# Side-chain replacements in a nanobody against an Aeromicrobium protein

The target is a pyridoxamine 5'-phosphate oxidase family protein from Aeromicrobium terrae.

Target sequence: MGRMIPTTRSPGVSTMSSIPEHRCWRLLSTTTVGRLAFATDDGIVILPVNFIELDRRIYVRTEPGSTIASLSEGFDDVAFEVDYHDDLNQSGWNVLVKCTARVAGITEAERALRSTGRLGPWAPGERPLMIVLTPRQISGRKVAMRRSPRRTPSIIDADVAGPLPSDPS

Starting nanobody, numbered sequentially along the chain: QVQLQESGGGLVQAGGSLRLSCVASGRSIEGMVGVWFRQAPGKERKFVAAIEDDKTLYAESVKGRFTISRDNAKNTVHLQMNSLKPEDTAVYYCHSYDPDTDDQYWGKGTQVTVSS

Modelled complex:
């Protein structure tokens, strides 16, 4: 019979804990915008992207000739990140996926688009160019402020702040 | 050993045509995705066209001018390039991958030069 043991705790500082892999994937499925980072001739870029997660692969739509489209030739070292933060409670989480990238196969791209409930009309030359990110590693961290300091509430109503997703384990 | 070998490049006048071929050896290309890329001098390698079974995908800059096709019996992917422009001048690379295993293969490239 095991007992619950708190993670780390320090007075007056935020706490940080790891998010198990299964929950990292669940967090990714709750949003459609992430950040994609990779090396270019002009240095490292970080770009916001809309994405689809399906079967633990990440699909990103792009246009031929764009910076992101260069990933279609195959990259071994690409990072994908999703986060959330709550400035009011000084809490949040992120998920980092280290992945390889390639052009998505036509069938797998159609399956990913269908999974969103949208499938555009098919015609030669009208399909979107899609990049698939295949994960090598996934990790997540969450930060929570330990017991809020005593403060006068802001004039701006706290109900406009987004909640931190619950930890389901 | 899986190898991809491109052929059919060369010098052609603007408005002309070339047909590139990519012959695979060591493995059947059936069920794989076939892709053509191109790289102009001093530029990044860019997507041109892809084929998977009977479905095709083209970069906007080549739509209506280029046609990708596949001959499974000859283990070959083709790129028919019509109405060529000086902007099409590049090294063209054949690429194939298995979408189920992520095995990937590259050719060494073939030069296409389109003169004014």

All structures and binding outcomes here come from computed predictions, not from measurements.

## The CDR3 edge and the CDR2 face

The first mutant carries P99→E in the binder's CDR3, where proline only grazes target R57, R102 and E108. It ranks worse than the starting design, which remains the parent sequence. No reliable pose emerges, although repulsion between the new carboxylate and target E108 is a plausible cause.

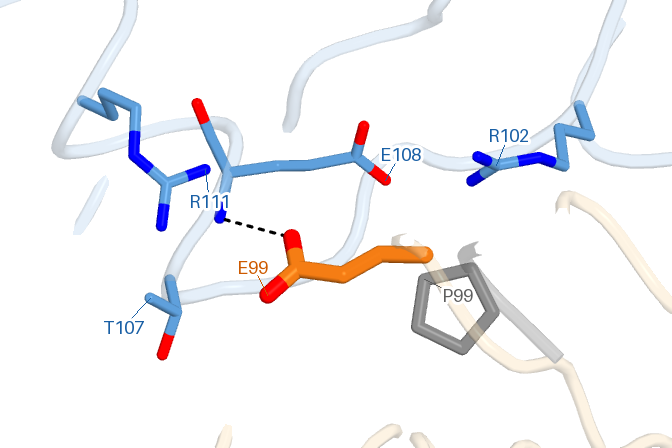
P99→E near target R102, T107, E108 and R111, with the old side chain gray, the new one orange and target residues blue. Only one of the repeated predictions is pictured each time, with dashes for its possible hydrogen bonds; the text goes by what most predictions agree on, which may be fewer bonds.

In CDR2, K55→Y is paired with L57→S. The lysine forms a salt bridge with target E110 and lies against I106 and R127, while the leucine rests on target I106, R127 and L129. Predicted binding is far weaker, and the mutant cannot be placed with confidence. Losing either the charge pair or the nonpolar contact could be responsible.

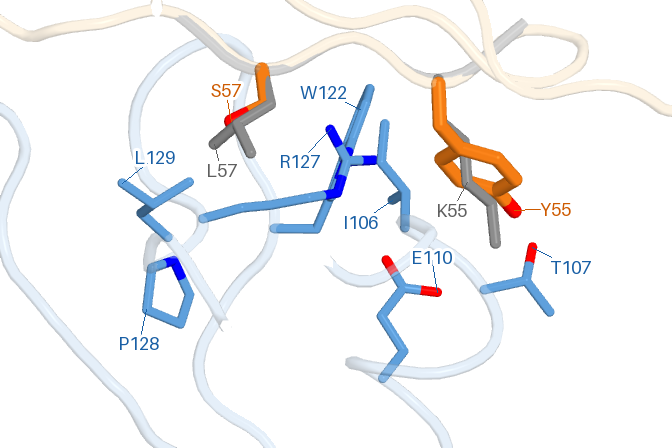
K55→Y and L57→S, overlaid on the parent pose beside target I106, E110, R127 and L129.

A50→W enlarges a residue that just reaches target I106, and the accompanying L57→A shortens the leucine lying on target I106, R127 and L129. This combination ranks far worse than the parent sequence and yields no dependable pose. Crowding at position 50 and lost packing at 57 are both possible explanations.

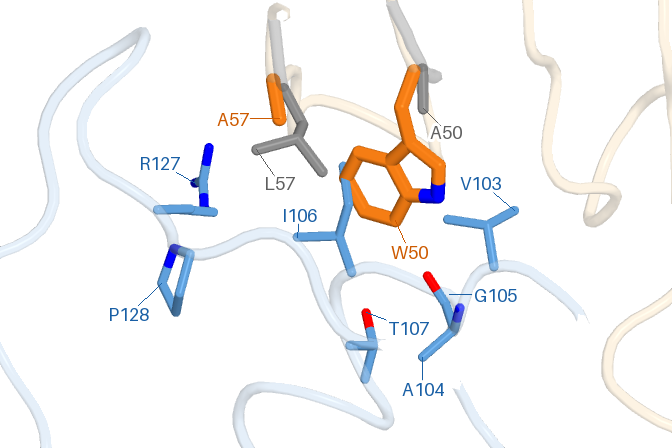
A50→W and L57→A, overlaid on the parent pose near target V103, I106 and R127.

E52→N alters a glutamate that lies along target G105 to T107, hydrogen bonding to the backbone of I106 and T107 and to the T107 side chain. The replacement is expected to hurt greatly. Its binding geometry is uncertain, but a shorter, neutral amide probably cannot reproduce the hydrogen bonds that the carboxylate accepts at the start of this target helix.

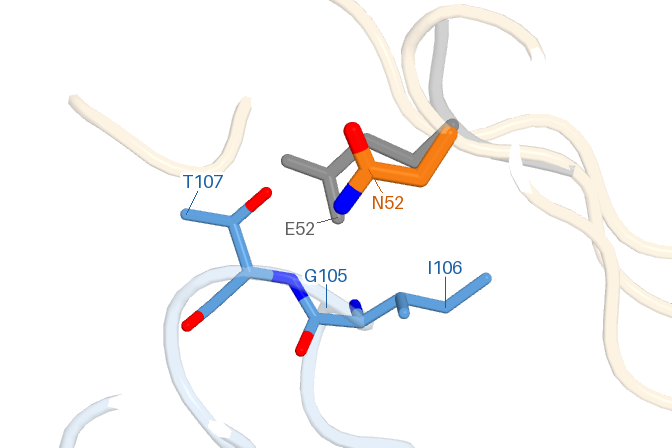
E52→N, overlaid on the parent pose against target G105, I106 and T107.

## CDR3 and the target strands

P99→T revisits the proline that sits loosely by target R57, R102 and E108. The mutant is predicted to bind far more tightly and becomes the parent sequence. T99 packs against target R102 and E108, and its backbone hydrogen bonds to R57, although binder Y97 loses a hydrogen bond to target R102. A small, neutral residue free of proline's ring may let the loop settle closer.

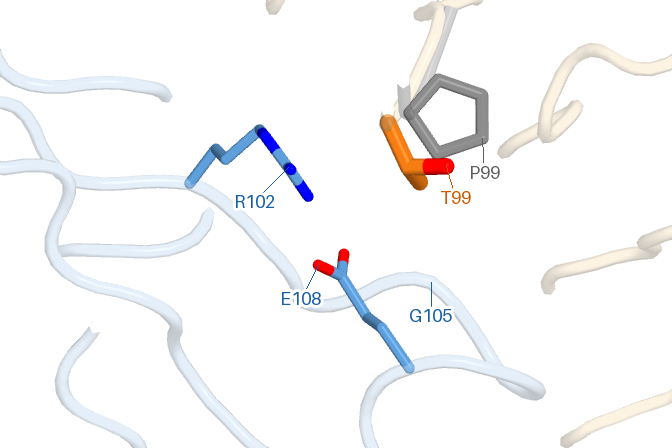
P99→T beside target R102, G105 and E108.

D102→N removes the charge from a binder aspartate that forms salt bridges with target R57 and R102 and a hydrogen bond with T134. It ranks better, so N102 joins T99 in the parent sequence. The asparagine keeps only a hydrogen bond to target R102. These contacts do not explain the gain, though a neutral amide may cost less to withdraw from water.

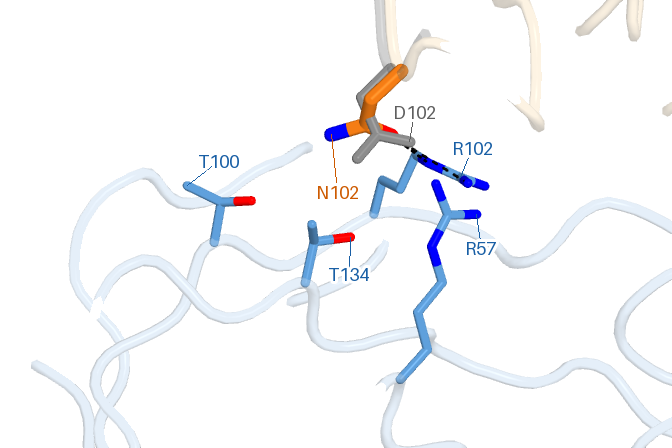
Binder D102→N among target R57, T100, R102 and T134.

Y97→E replaces a tyrosine that lies against target R102 and G105 and hydrogen bonds to the backbone of V103, A104 and G105. It is predicted to impair binding severely, and no trustworthy pose results. Glutamate presumably cannot cover this stretch as a flat ring does, even with an arginine nearby to attract it.

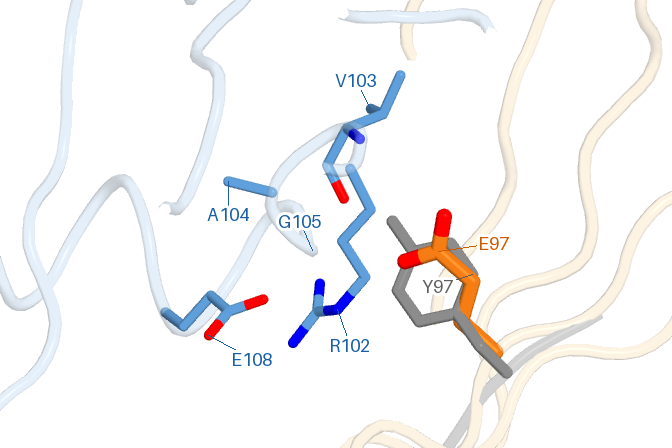
Y97→E, overlaid on the parent pose near target R102 to G105 and E108.

Y97→P changes the same tyrosine, together with T99→G at the threonine that contacts target E108 and bonds through its backbone to R57. The pair ranks worse than the parent sequence. G99 preserves the backbone bond but not the E108 contact, and P97 touches only target V103. Reduced packing at either position may account for the decline.

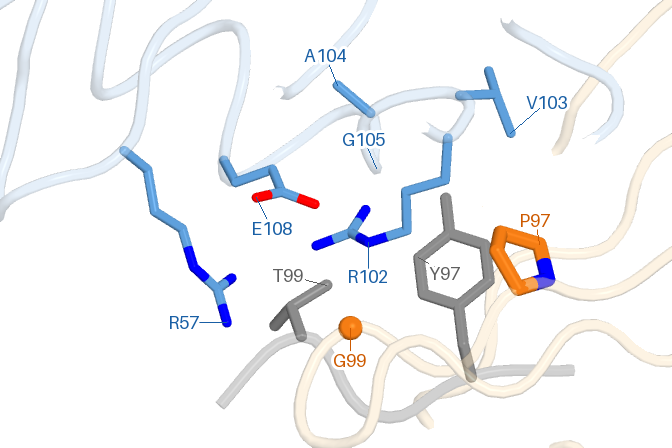
Y97→P and T99→G with target R57, R102 to G105 and E108.

## The surface around target G105 and I106

L57→K puts a charge where leucine meets target I106, R127 and L129, while Y97→N removes the ring lying along target R102 to G105. The mutant is predicted to bind far worse and has no convincing pose. Both replacements exchange a largely nonpolar contact surface for a polar group, and either could be at fault.

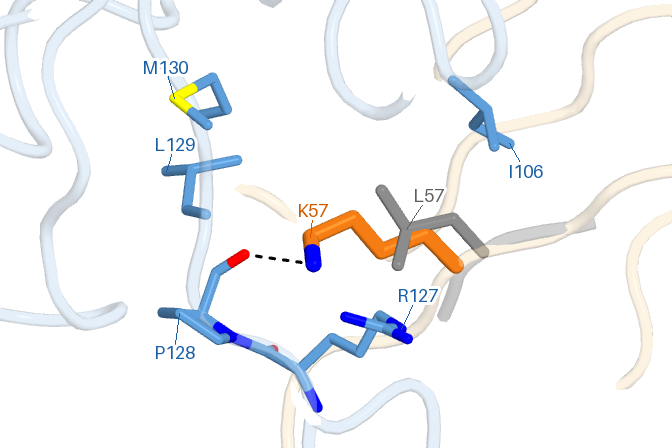
L57→K near target I106, R127, P128 and L129.

A50→F and T56→W enlarge the alanine at the fringe of target I106 and the threonine whose backbone hydrogen bonds to target R127. Together they rank far worse. F50 gains packing against target V103, G105 and I106, but W56 only brushes I106 and the backbone bond disappears. Binder K55 and L57 also lose packing against target E110 and I106, respectively, suggesting that the added bulk displaces CDR2.

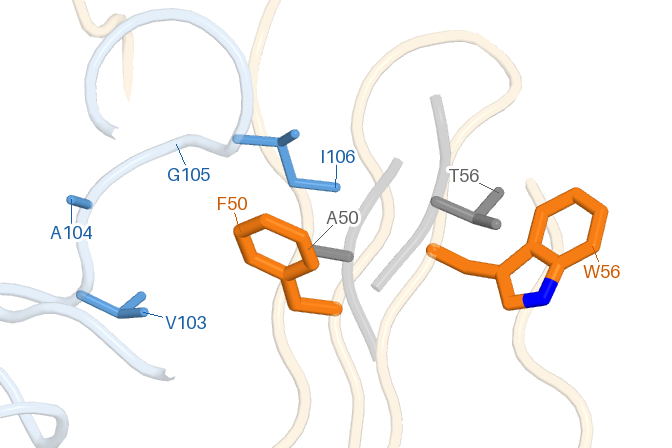
A50→F and T56→W beside target V103, A104, G105 and I106.

E52→V removes the carboxylate bonded to target I106 and T107, and T99→S trims the threonine contacting target R57 and E108. Binding is predicted to be much weaker. The nanobody adopts a different pose, with V52 against target I106 and S99 against target E108, and neither retains its hydrogen bonds. Loss of the glutamate is a likely contributor, given E52→N, but the serine's share is unknown.

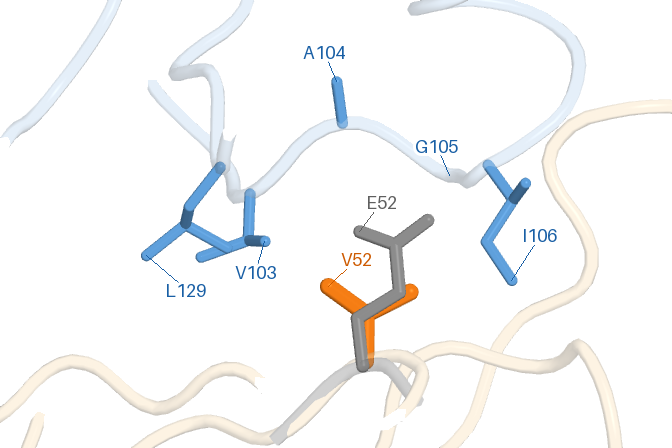
E52→V near target V103 to I106 and L129, with the parent binder overlaid on the new pose.

V33→L lengthens a CDR1 residue that scarcely reaches target G105, while N102→S shortens the binder asparagine bonded to target R102. Predicted binding is essentially unchanged, and the parent sequence is retained. L33 now rests on target G105, whereas S102 makes no lasting contact. Binder E52 and Y97 also shift their hydrogen bonding, so gains and losses may cancel.

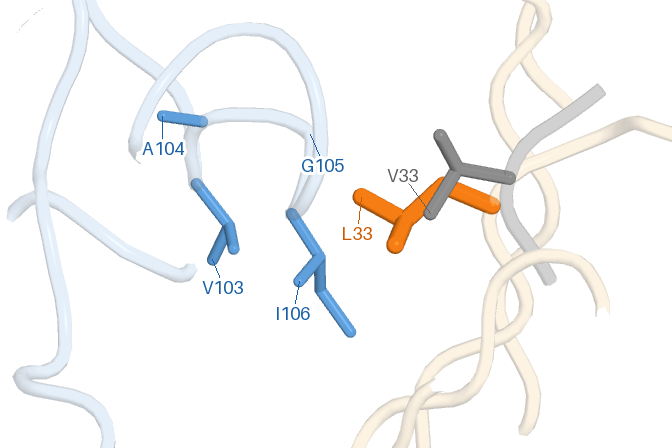
V33→L beside target V103, A104, G105 and I106.

E52→I and T99→D again alter the glutamate bonded to target I106 and T107 and the threonine next to target R57 and E108. This mutant ranks far worse, with no reliable placement. Isoleucine cannot accept side-chain hydrogen bonds, and aspartate may be repelled by target E108, but their effects cannot be separated.

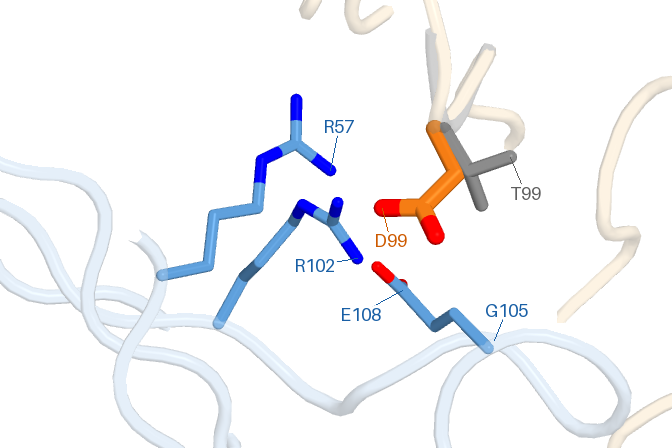
T99→D, overlaid on the parent pose near target R57, R102, G105 and E108.

## Packing surfaces of CDR2 and CDR3

L57→F exchanges the leucine on target I106, R127 and L129 for an aromatic residue. The replacement is expected to hurt substantially. F57 keeps those partners and adds target P128, while binder K55 loses its packing against target E110. The contacts do not fully explain so large a penalty, but the rigid ring may fit this site less well than a branched chain.

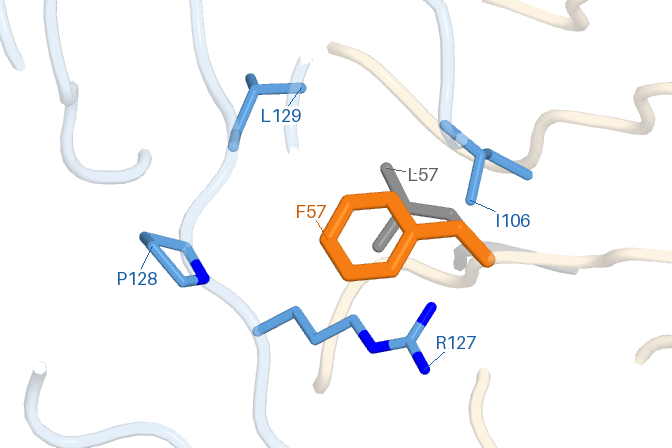
L57→F against target I106, R127, P128 and L129.

D53→L changes a CDR2 residue with no persistent target contact, and Y97→F removes the hydroxyl from the tyrosine bonded to the target backbone at V103 to G105. The mutant is predicted to bind better, and both replacements enter the parent sequence. F97 lies along target R102 to G105 without those hydrogen bonds, binder Q104 gains contact with target R102, and L53 remains unengaged. The ring thus appears to matter more than its hydroxyl, although neither replacement can be credited alone.

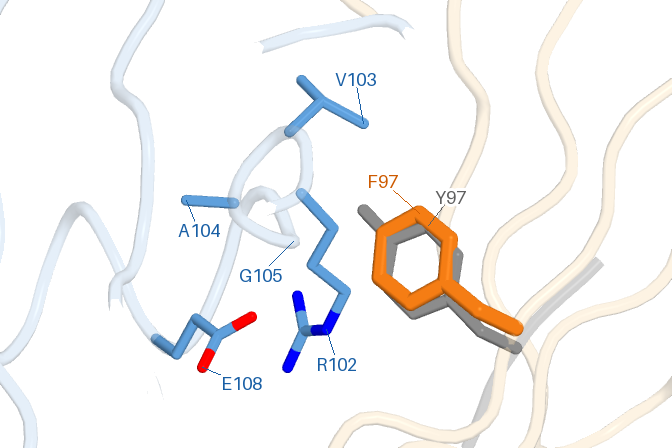
Y97→F along target R102, V103, A104 and G105.

A50→W is now made by itself, at the alanine lightly touching target I106. It ranks far worse than the parent sequence. The tryptophan reaches target V103, I106 and L129, but binder L57 loses its hold on target I106 and L129, and binder K55 no longer packs against target E110. As with phenylalanine here, a large ring seems to gain contacts at its neighbours' expense.

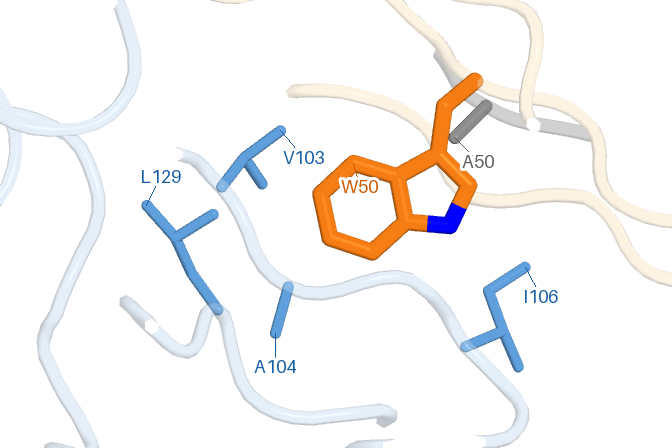
A50→W among target V103, A104, I106 and L129.

## The interface as a whole

The best design carries D53→L, Y97→F, P99→T and D102→N. It ranks far better than the starting nanobody, and its interface is predicted with confidence.

Final sequence: QVQLQESGGGLVQAGGSLRLSCVASGRSIEGMVGVWFRQAPGKERKFVAAIELDKTLYAESVKGRFTISRDNAKNTVHLQMNSLKPEDTAVYYCHSFDTDTNDQYWGKGTQVTVSS

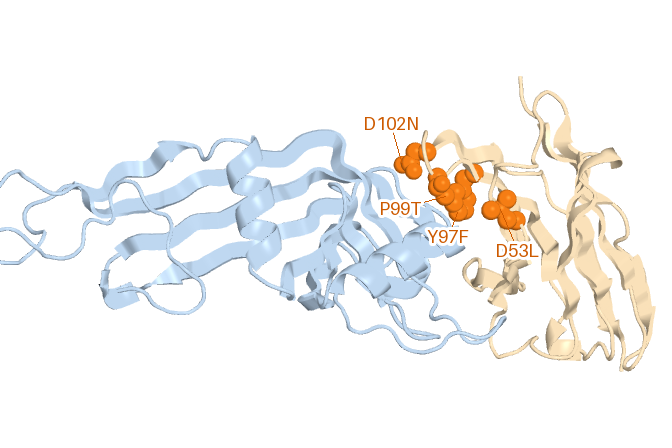
The final complex, with the target pale blue, the binder pale orange and the side chains that differ from the start as orange spheres.

In CDR2, the predictions favor glutamate at binder position 52 to accept hydrogen bonds from target I106 and T107, leucine at 57 against target I106, R127 and L129, and a small residue at 50. Binder K55 adds a salt bridge to target E110, though it is never replaced alone. Framework residues F37, R45 and W106 lie against target E73, and binder F47 against target L129, but their importance is untested.

In CDR3, the predictions favor an aromatic ring at 97 along target R102 to G105, threonine at 99 near target R57 and E108, and neutral asparagine over aspartate at 102. They disfavor acidic residues at all three positions, despite the nearby target arginines. They also argue against giving up E52 or placing bulky rings at 50 or 57, where new contacts come with the loss of existing CDR2 packing.